Nanobody against an N-acetyltransferase from a Chloroflexota bacterium: what each substitution does at the interface

Target, N-acetyltransferase (possibly one domain of the full protein): MNDTPGEGPRIVDAPDAGRYEARLDGQLVGFSEYRLRQDRIIFVHTVVLPEFEGRGFGSRLAAGALDDARARGLSVVPRCPFIAAYIRGHPAYADLVSGSAGEGPAQPAVD
Starting binder, a 113-residue nanobody: EVQLVESGGGVVQPGGSLRLSCVASRIDVEELVIAWYRQTPGNQRDWLATILTGGETHYADSVKGRFTVSRDNAKNTVYLQMNSLRPEDTALYYCRDLYYGYWGQGTLVTVSS

Folding the sequences together gives this model.
Amino acid sequence: MNDTPGEGPRIVDAPDAGRYEARLDGQLVGFSEYRLRQDRIIFVHTVVLPEFEGRGFGSRLAAGALDDARARGLSVVPRCPFIAAYIRGHPAYADLVSGSAGEGPAQPAVD
Amino acid sequence: EVQLVESGGGVVQPGGSLRLSCVASRIDVEELVIAWYRQTPGNQRDWLATILTGGETHYADSVKGRFTVSRDNAKNTVYLQMNSLRPEDTALYYCRDLYYGYWGQGTLVTVSS
Repeated sequence: MNDTPGEGPRIVDAPDAGRYEARLDGQLVGFSEYRLRQDRIIFVHTVVLPEFEGRGFGSRLAAGALDDARARGLSVVPRCPFIAAYIRGHPAYADLVSGSAGEGPAQPAVD
Repeated sequence: EVQLVESGGGVVQPGGSLRLSCVASRIDVEELVIAWYRQTPGNQRDWLATILTGGETHYADSVKGRFTVSRDNAKNTVYLQMNSLRPEDTALYYCRDLYYGYWGQGTLVTVSS
């Protein structure tokens, strides 16, 4: 009998903290900080805690955050280098990006 | 942009203590997520400890109870207090900013009798 291997983290909005959080069995594994404006969301920093790196959780976090932004009718300003890079690798999200999107200075460790 | 400089490394006997410093410039350290790593020759860098912007800390099992990460915002510095040092702790120690991915240049710790 094959049990499902550990499921990926749940991506939840934490508006009081101004971030999307990735949680695995209740434990914080990463987050994507944002600043919300009237009709757009500005992603500022994305972190996968180092003990959880290399498991694809950063990509899950980016996808969940971008999917939620789309569902809310928000355009995206990816000042966060990780989110910017994720969008470049996943063009289905390119239509969310406002015209002033740019890459940040250095990219945090990914996945 | 963000620059990190480690210091405080040196030679120490087994059982001794050492405090490493990671001084940030061009950004307030309280707005960063800082992690400590170490590296021995021929190996990947091993994560040791992380301090989040709000002060929450996380430790690798191998150093839990012996190492403590802390932050002094007035000095724009993150510390790694290392107690009960062992020869296996001999390594080049790095701090890393997890928001932008910048590394310091490292500070060498040698634990030998």

Both chains are numbered sequentially from the first residue shown, so the nanobody positions here don't follow an antibody numbering scheme. All the structures and binding effects below come from computation; nobody has measured them.

The site is a patch of target strands carrying Phe31, Glu33, His45 and Val47, next to a loop with Leu49, Pro50 and Glu51. It is a mixed surface, with greasy and aromatic residues set among acidic ones. In the starting model, the binder's Tyr99 in CDR3 packs on the target's Phe31, His45 and Val47 and hydrogen-bonds to Glu33. Its neighbor Tyr100 packs on His45, and Leu98 packs on Val47 and Pro50. His58 in CDR2 hydrogen-bonds to Glu51, while the framework residue Trp47 packs on Pro50 and Glu51.

The first mutant is H58V, in CDR2. Relative to the running best, here the starting binder, H58V seems to strongly disfavor complex formation with the target. His58 begins with a hydrogen bond to the target's Glu51. With Val58 the model no longer settles on a reliable way of docking, so there are no new contacts to read. A likely reason is that valine is nonpolar and can't replace a hydrogen bond to an acidic residue. The starting binder stays the running best.

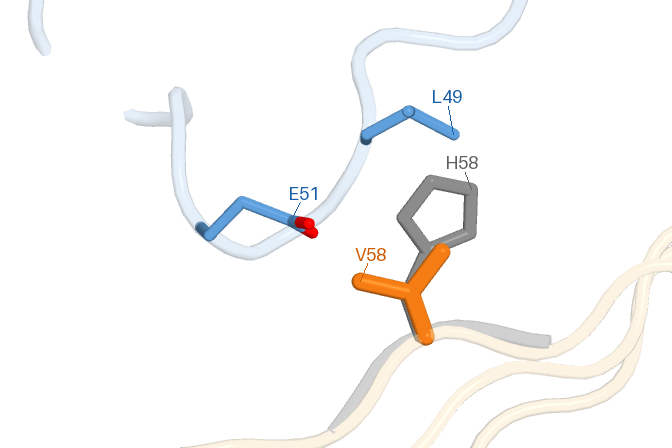
Close-up of H58V, with the variant laid onto the earlier design's pose: old side chain gray, new one orange, and target residues Leu49 and Glu51 blue. Throughout, dashed lines are the polar contacts of just the one model drawn; the discussion ignores those that don't recur across predictions.

Next is G101T, in CDR3. What the G101T variant is predicted to do to binding, relative to the running best, is essentially nothing. Gly101 has no lasting contact with the target, and neither does Thr101. The added side chain seems to find nothing to hold and nothing to upset. The substitution is not carried forward.

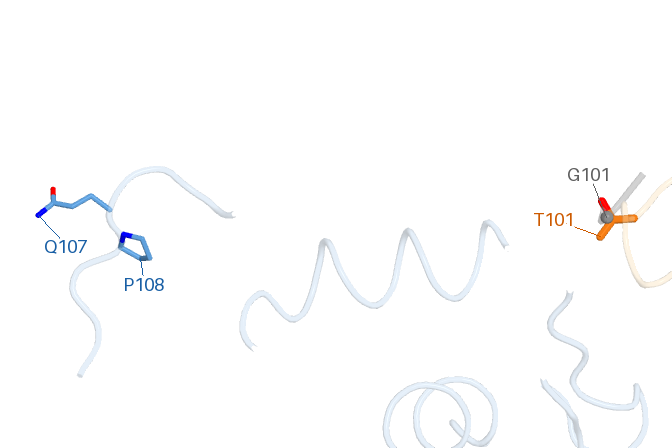
Close-up of G101T, with target residues Gln107 and Pro108 drawn.

The third mutant is Y99R, at the CDR3 position facing Glu33. If you make Y99R in this binder, binding to the target is predicted to go up. Tyr99 packs on Phe31, His45 and Val47 and hydrogen-bonds to Glu33. Arg99 gives up the packing on Phe31 and Val47 but keeps it on His45, forms a salt bridge with Glu33, and makes a hydrogen bond to His45 through its own backbone. Pairing a positive charge with the target's negative one plausibly outweighs the lost packing. Y99R becomes the running best.

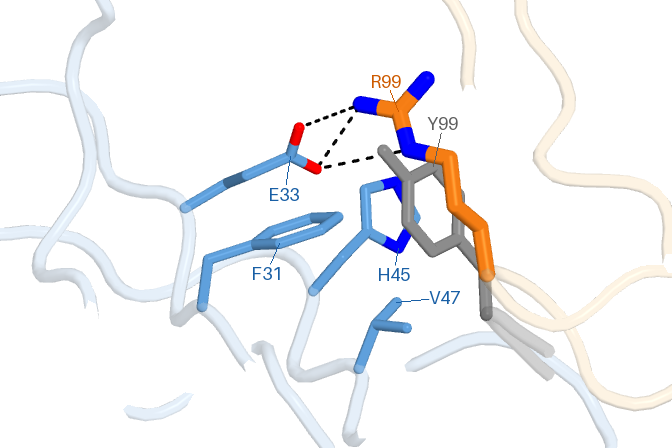
Close-up of Y99R, with target residues Phe31, Glu33, His45 and Val47 drawn.

On that Arg99 binder comes L52I, in CDR2. The short version for L52I: likely much worse binding. Leu52 only grazes the target's Leu28 and Leu49, whereas Ile52 packs properly on Leu28, and the binder's Val33 now packs on Phe31. On paper that is more contact, so the contacts don't explain the loss. Leu52 stays.

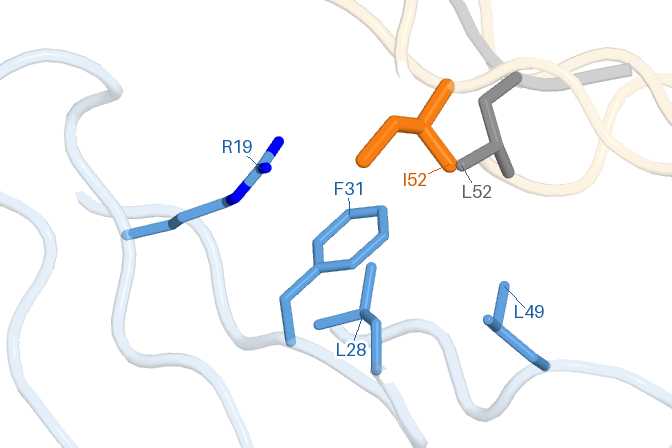
Close-up of L52I, with target residues Arg19, Leu28, Phe31 and Leu49 drawn.

Now Y100E, next door to Arg99. The likely effect of Y100E is that binding gets stronger. Tyr100 both packs on and hydrogen-bonds to the target's His45; Glu100 keeps the hydrogen bond and drops the packing. Elsewhere, Arg99 adds packing on Glu33 to its existing contacts, while His58 loses its packing on Leu49. One inference is that a polar, acidic side chain suits the spot beside His45 better than a bulky aromatic one. The running best now carries Y99R + Y100E.

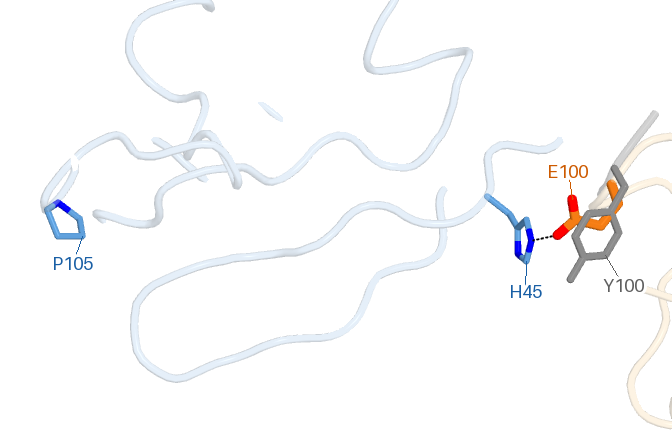
Close-up of Y100E, with target residues Pro105 and His45 drawn.

R99P goes back to the Glu33-facing position. Adding R99P to the binder should make binding much weaker. Arg99 packs on Glu33 and His45 and holds the salt bridge with Glu33; with Pro99, the model has no dependable docked arrangement. Proline has no charge to offer Glu33, which is probably a large part of the problem. Arg99 stays.

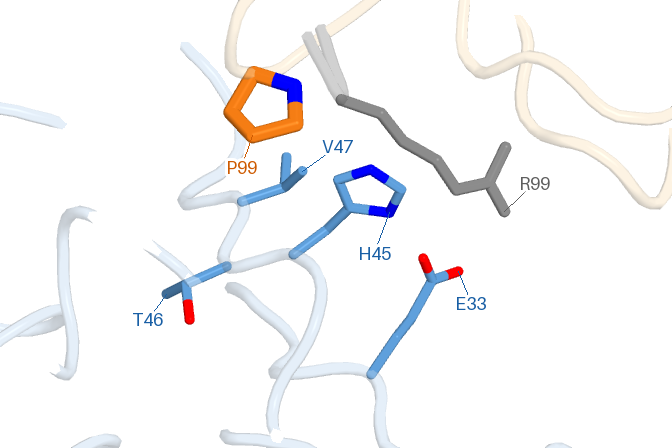
Close-up of R99P, with the variant laid onto the earlier design's pose and target residues Glu33, His45, Thr46 and Val47 drawn.

V33P is a CDR1 mutant. Relative to the running best, V33P seems to disfavor complex formation with the target, and by a wide margin. Val33 makes only light contact with the target's Phe31, yet with Pro33 the docking can't be modelled with any confidence. Since there is so little contact to lose, the damage may come from proline's rigid backbone disturbing the loop. Val33 is kept.

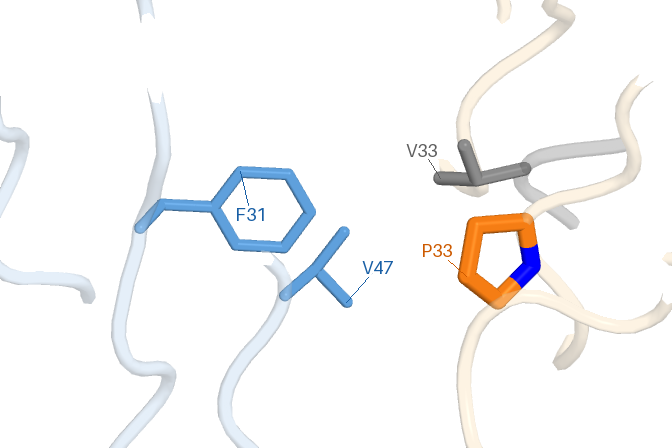
Close-up of V33P, with target residues Phe31 and Val47 drawn.

R99G strips position 99 back to a bare backbone. What the R99G variant is expected to do to binding, relative to the running best, is reduce it severely. The salt bridge to Glu33 and the packing on Glu33 and His45 both depend on a side chain that glycine doesn't have, and no trustworthy docked model comes out. Losing the charge and the bulk together is the simplest reading. The running best is unchanged.

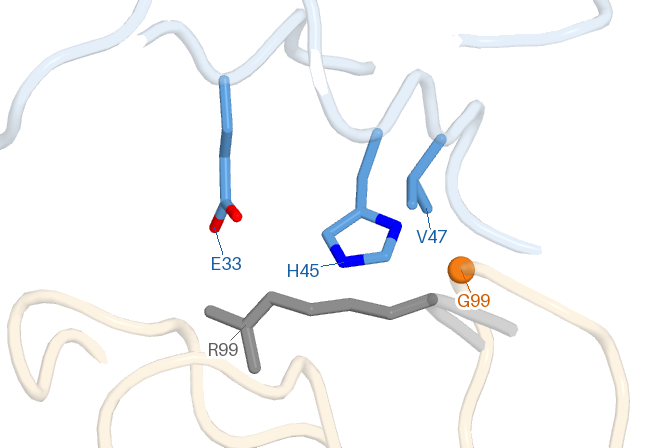
Close-up of R99G, with target residues Glu33, His45 and Val47 drawn.

L52M tries a longer, more flexible greasy side chain in CDR2. If you make L52M in this binder, binding to the target is predicted to go down sharply. Leu52 just brushes Leu28 and Leu49, while Met52 packs on Phe31 and Leu49. Again the listed contacts look fuller, so they don't account for the drop. Leu52 remains.

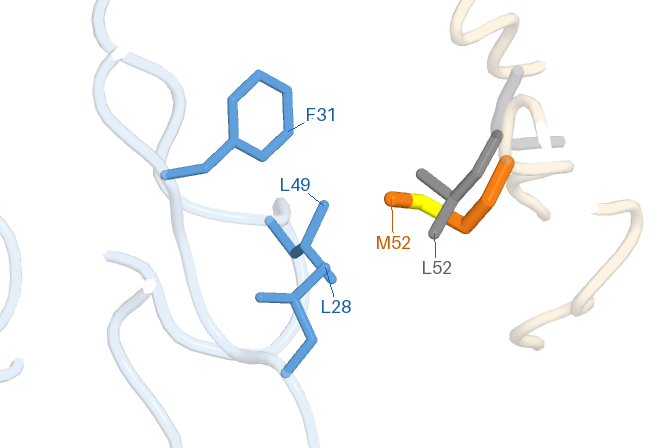
Close-up of L52M, with target residues Leu28, Phe31 and Leu49 drawn.

L52A goes the other way, to a smaller side chain. The short version for L52A: likely far worse binding. Ala52 has no lasting contact with the target, and the whole binder shifts in the model. Alanine is probably too short to reach what leucine lightly touches. It isn't carried forward.

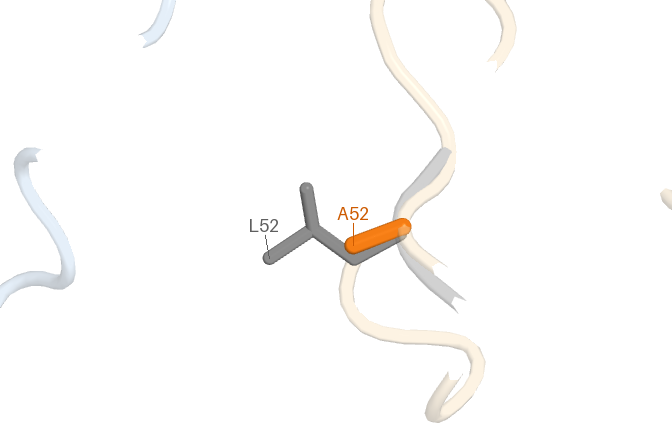
Close-up of L52A, with the old binder laid onto the new pose and no target residue close enough to be drawn.

E100W puts a large aromatic next to Arg99. The likely effect of E100W is that binding gets much weaker. Glu100 hydrogen-bonds to the target's His45; Trp100 packs on His45 instead, and Arg99 loses its packing on Glu33. Trading a polar contact for aromatic bulk seems a poor bargain here, in line with what Y100E suggests. Glu100 stays.

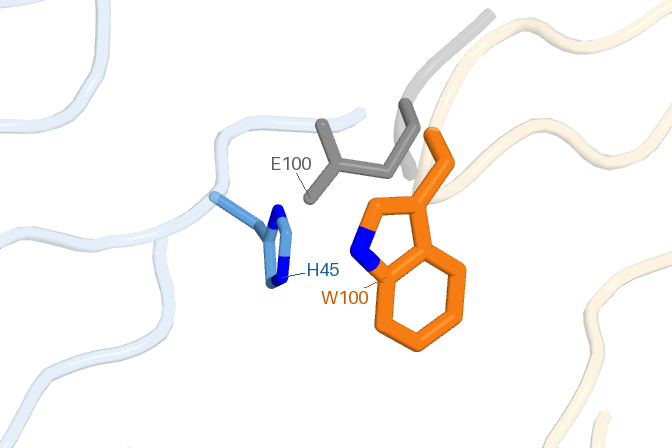
Close-up of E100W, with target residue His45 drawn.

R99Y restores the original tyrosine, now beside Glu100. Adding R99Y to the binder should make binding weaker. Tyr99 hydrogen-bonds to Glu33 and packs on Glu33, His45 and Val47, but the salt bridge is gone, and so is Glu100's hydrogen bond to His45. A neutral side chain probably satisfies Glu33 less well than a positive one. Arg99 is retained.

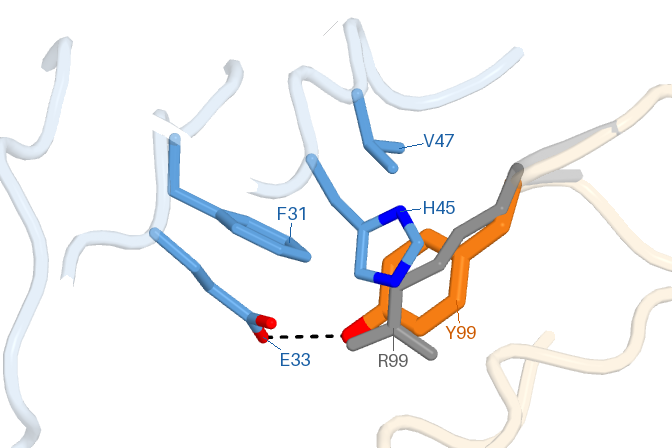
Close-up of R99Y, with the old binder laid onto the new pose and target residues Phe31, Glu33, His45 and Val47 drawn.

H58Y returns to the CDR2 histidine. Relative to the running best, H58Y seems to disfavor complex formation with the target by a large margin. His58 hydrogen-bonds to and packs on Glu51; Tyr58 packs on Leu49 instead, while the binder's Tyr37 picks up packing on Pro50. The gains are greasy and the loss is polar, which suggests the link to Glu51 matters more. His58 is kept.

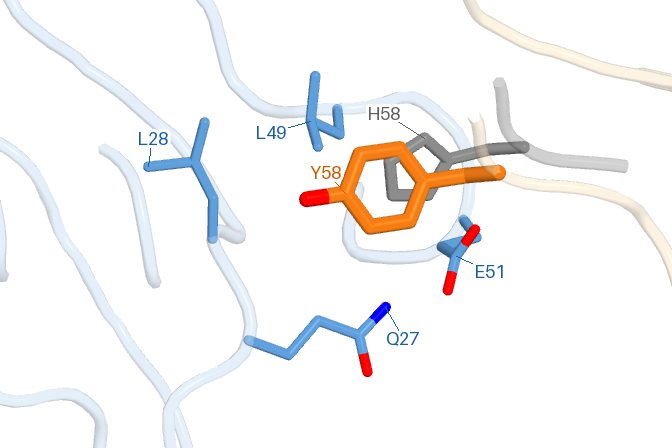
Close-up of H58Y, with target residues Gln27, Leu28, Leu49 and Glu51 drawn.

R99N offers Glu33 a polar but uncharged partner. What the R99N variant is predicted to do to binding, relative to the running best, is reduce it heavily. Arg99's salt bridge and packing give way to a model with no reliable docking. Asparagine is shorter than arginine and has no charge, so it probably can't do the same job. Arg99 holds its place.

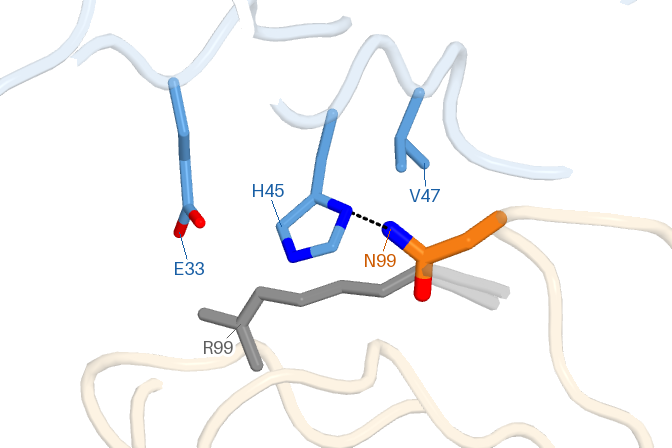
Close-up of R99N, with target residues Glu33, His45 and Val47 drawn.

E100G removes the side chain beside His45. If you make E100G in this binder, binding to the target is expected to go down. Glu100's hydrogen bond to His45 disappears, and Gly100 has no lasting contact of its own. The missing polar side chain is the likely cause. Glu100 stays.

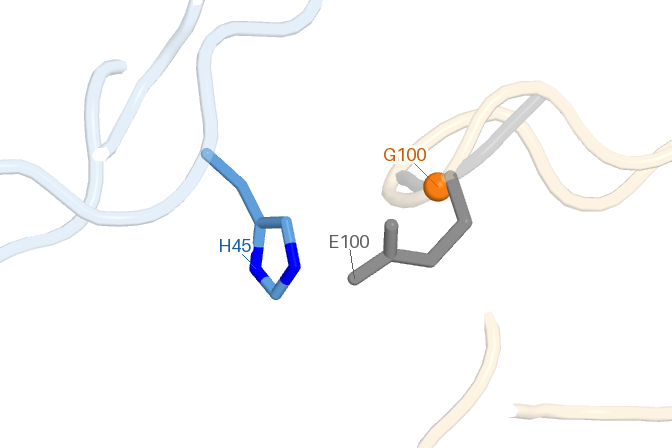
Close-up of E100G, with target residue His45 drawn.

V33G empties the CDR1 position near Phe31. The short version for V33G: likely much worse binding. Val33's contact with Phe31 is slight, yet with Gly33 no docked arrangement can be trusted. Glycine removes the greasy side chain and loosens the backbone, and either could contribute. Val33 is kept.

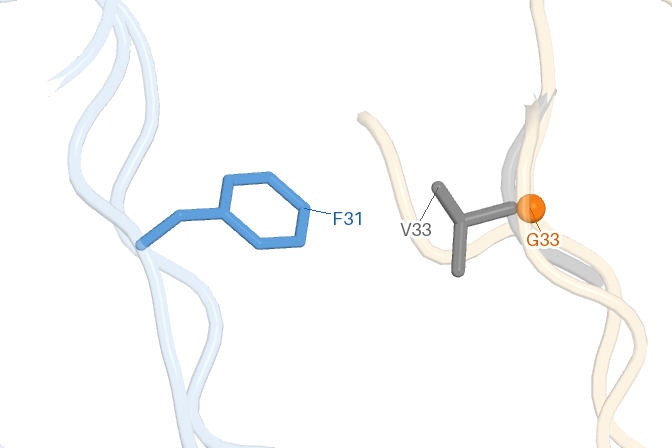
Close-up of V33G, with the variant laid onto the earlier design's pose and target residue Phe31 drawn.

L52I comes up again, this time with Glu100 in place of Tyr100 alongside Arg99. The likely effect of L52I in this setting is that binding gets stronger. Leu52 lightly touches Leu28 and Leu49; Ile52 packs on Phe31, and the binder shifts in the model. With the shift, Tyr37 packs on Pro50, Thr53 hydrogen-bonds to the target's Arg19, and His58 packs on Leu49, while Glu100 loses its hydrogen bond to His45. The benefit probably comes from the new arrangement as a whole, not from isoleucine's own contact. L52I joins the running best.

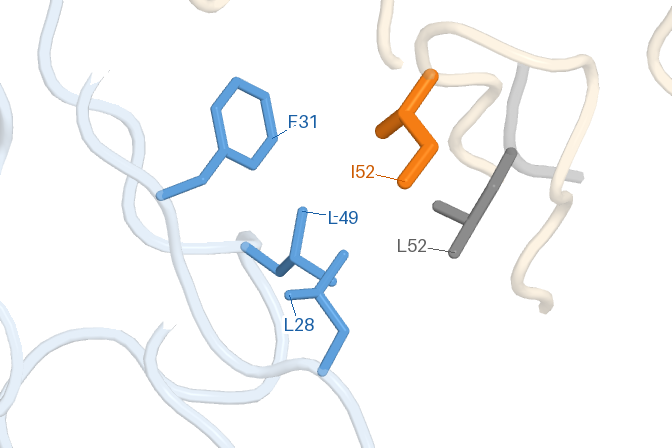
Close-up of L52I, with target residues Leu28, Phe31 and Leu49 drawn.

The overall best is therefore the starting binder with Y99R + Y100E + L52I, predicted to bind far better than the start.

Final binder: EVQLVESGGGVVQPGGSLRLSCVASRIDVEELVIAWYRQTPGNQRDWLATIITGGETHYADSVKGRFTVSRDNAKNTVYLQMNSLRPEDTALYYCRDLREGYWGQGTLVTVSS

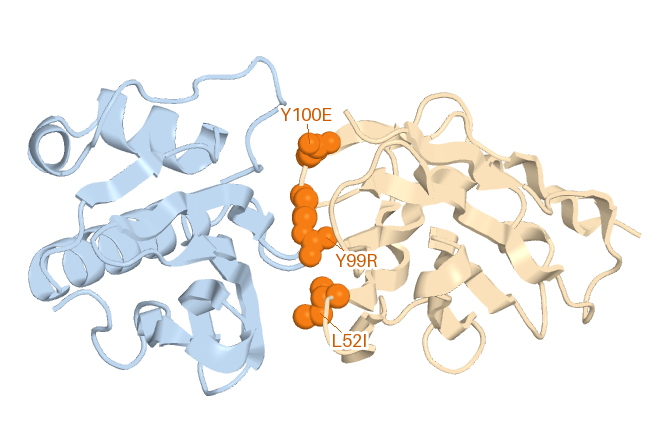
The whole final complex, target pale blue and binder pale orange, with the side chains that differ from the start shown as orange spheres.

So what does this target want? The predictions favor a long, positively charged side chain at position 99, facing Glu33. Tyrosine there is workable but weaker, and proline, glycine and asparagine all look very poor. Position 58 wants histidine, which can hydrogen-bond to Glu51; valine and tyrosine both cost a lot. At position 100, glutamate is favored over tyrosine, tryptophan and glycine, though its hydrogen bond to His45 is absent from the final model, so that bond can't be the whole story.

Position 52 depends on its surroundings. Isoleucine looks harmful beside Tyr100 and helpful beside Glu100, and methionine and alanine look harmful with Glu100 in place, so retest this position whenever CDR3 changes. Keep valine at 33, because proline and glycine both do badly there despite its light contact. Position 101 tolerates threonine, at least in the starting binder.

Trp47 and Leu98 supply greasy packing around Pro50 in the final model, and Arg96 forms a salt bridge with Glu53. None of the three is varied here, so leaving them alone is caution, not a tested rule. Above all, avoid giving up the charged or polar partners of Glu33 and Glu51 for extra greasy contact, and don't judge a substitution by its number of contacts alone.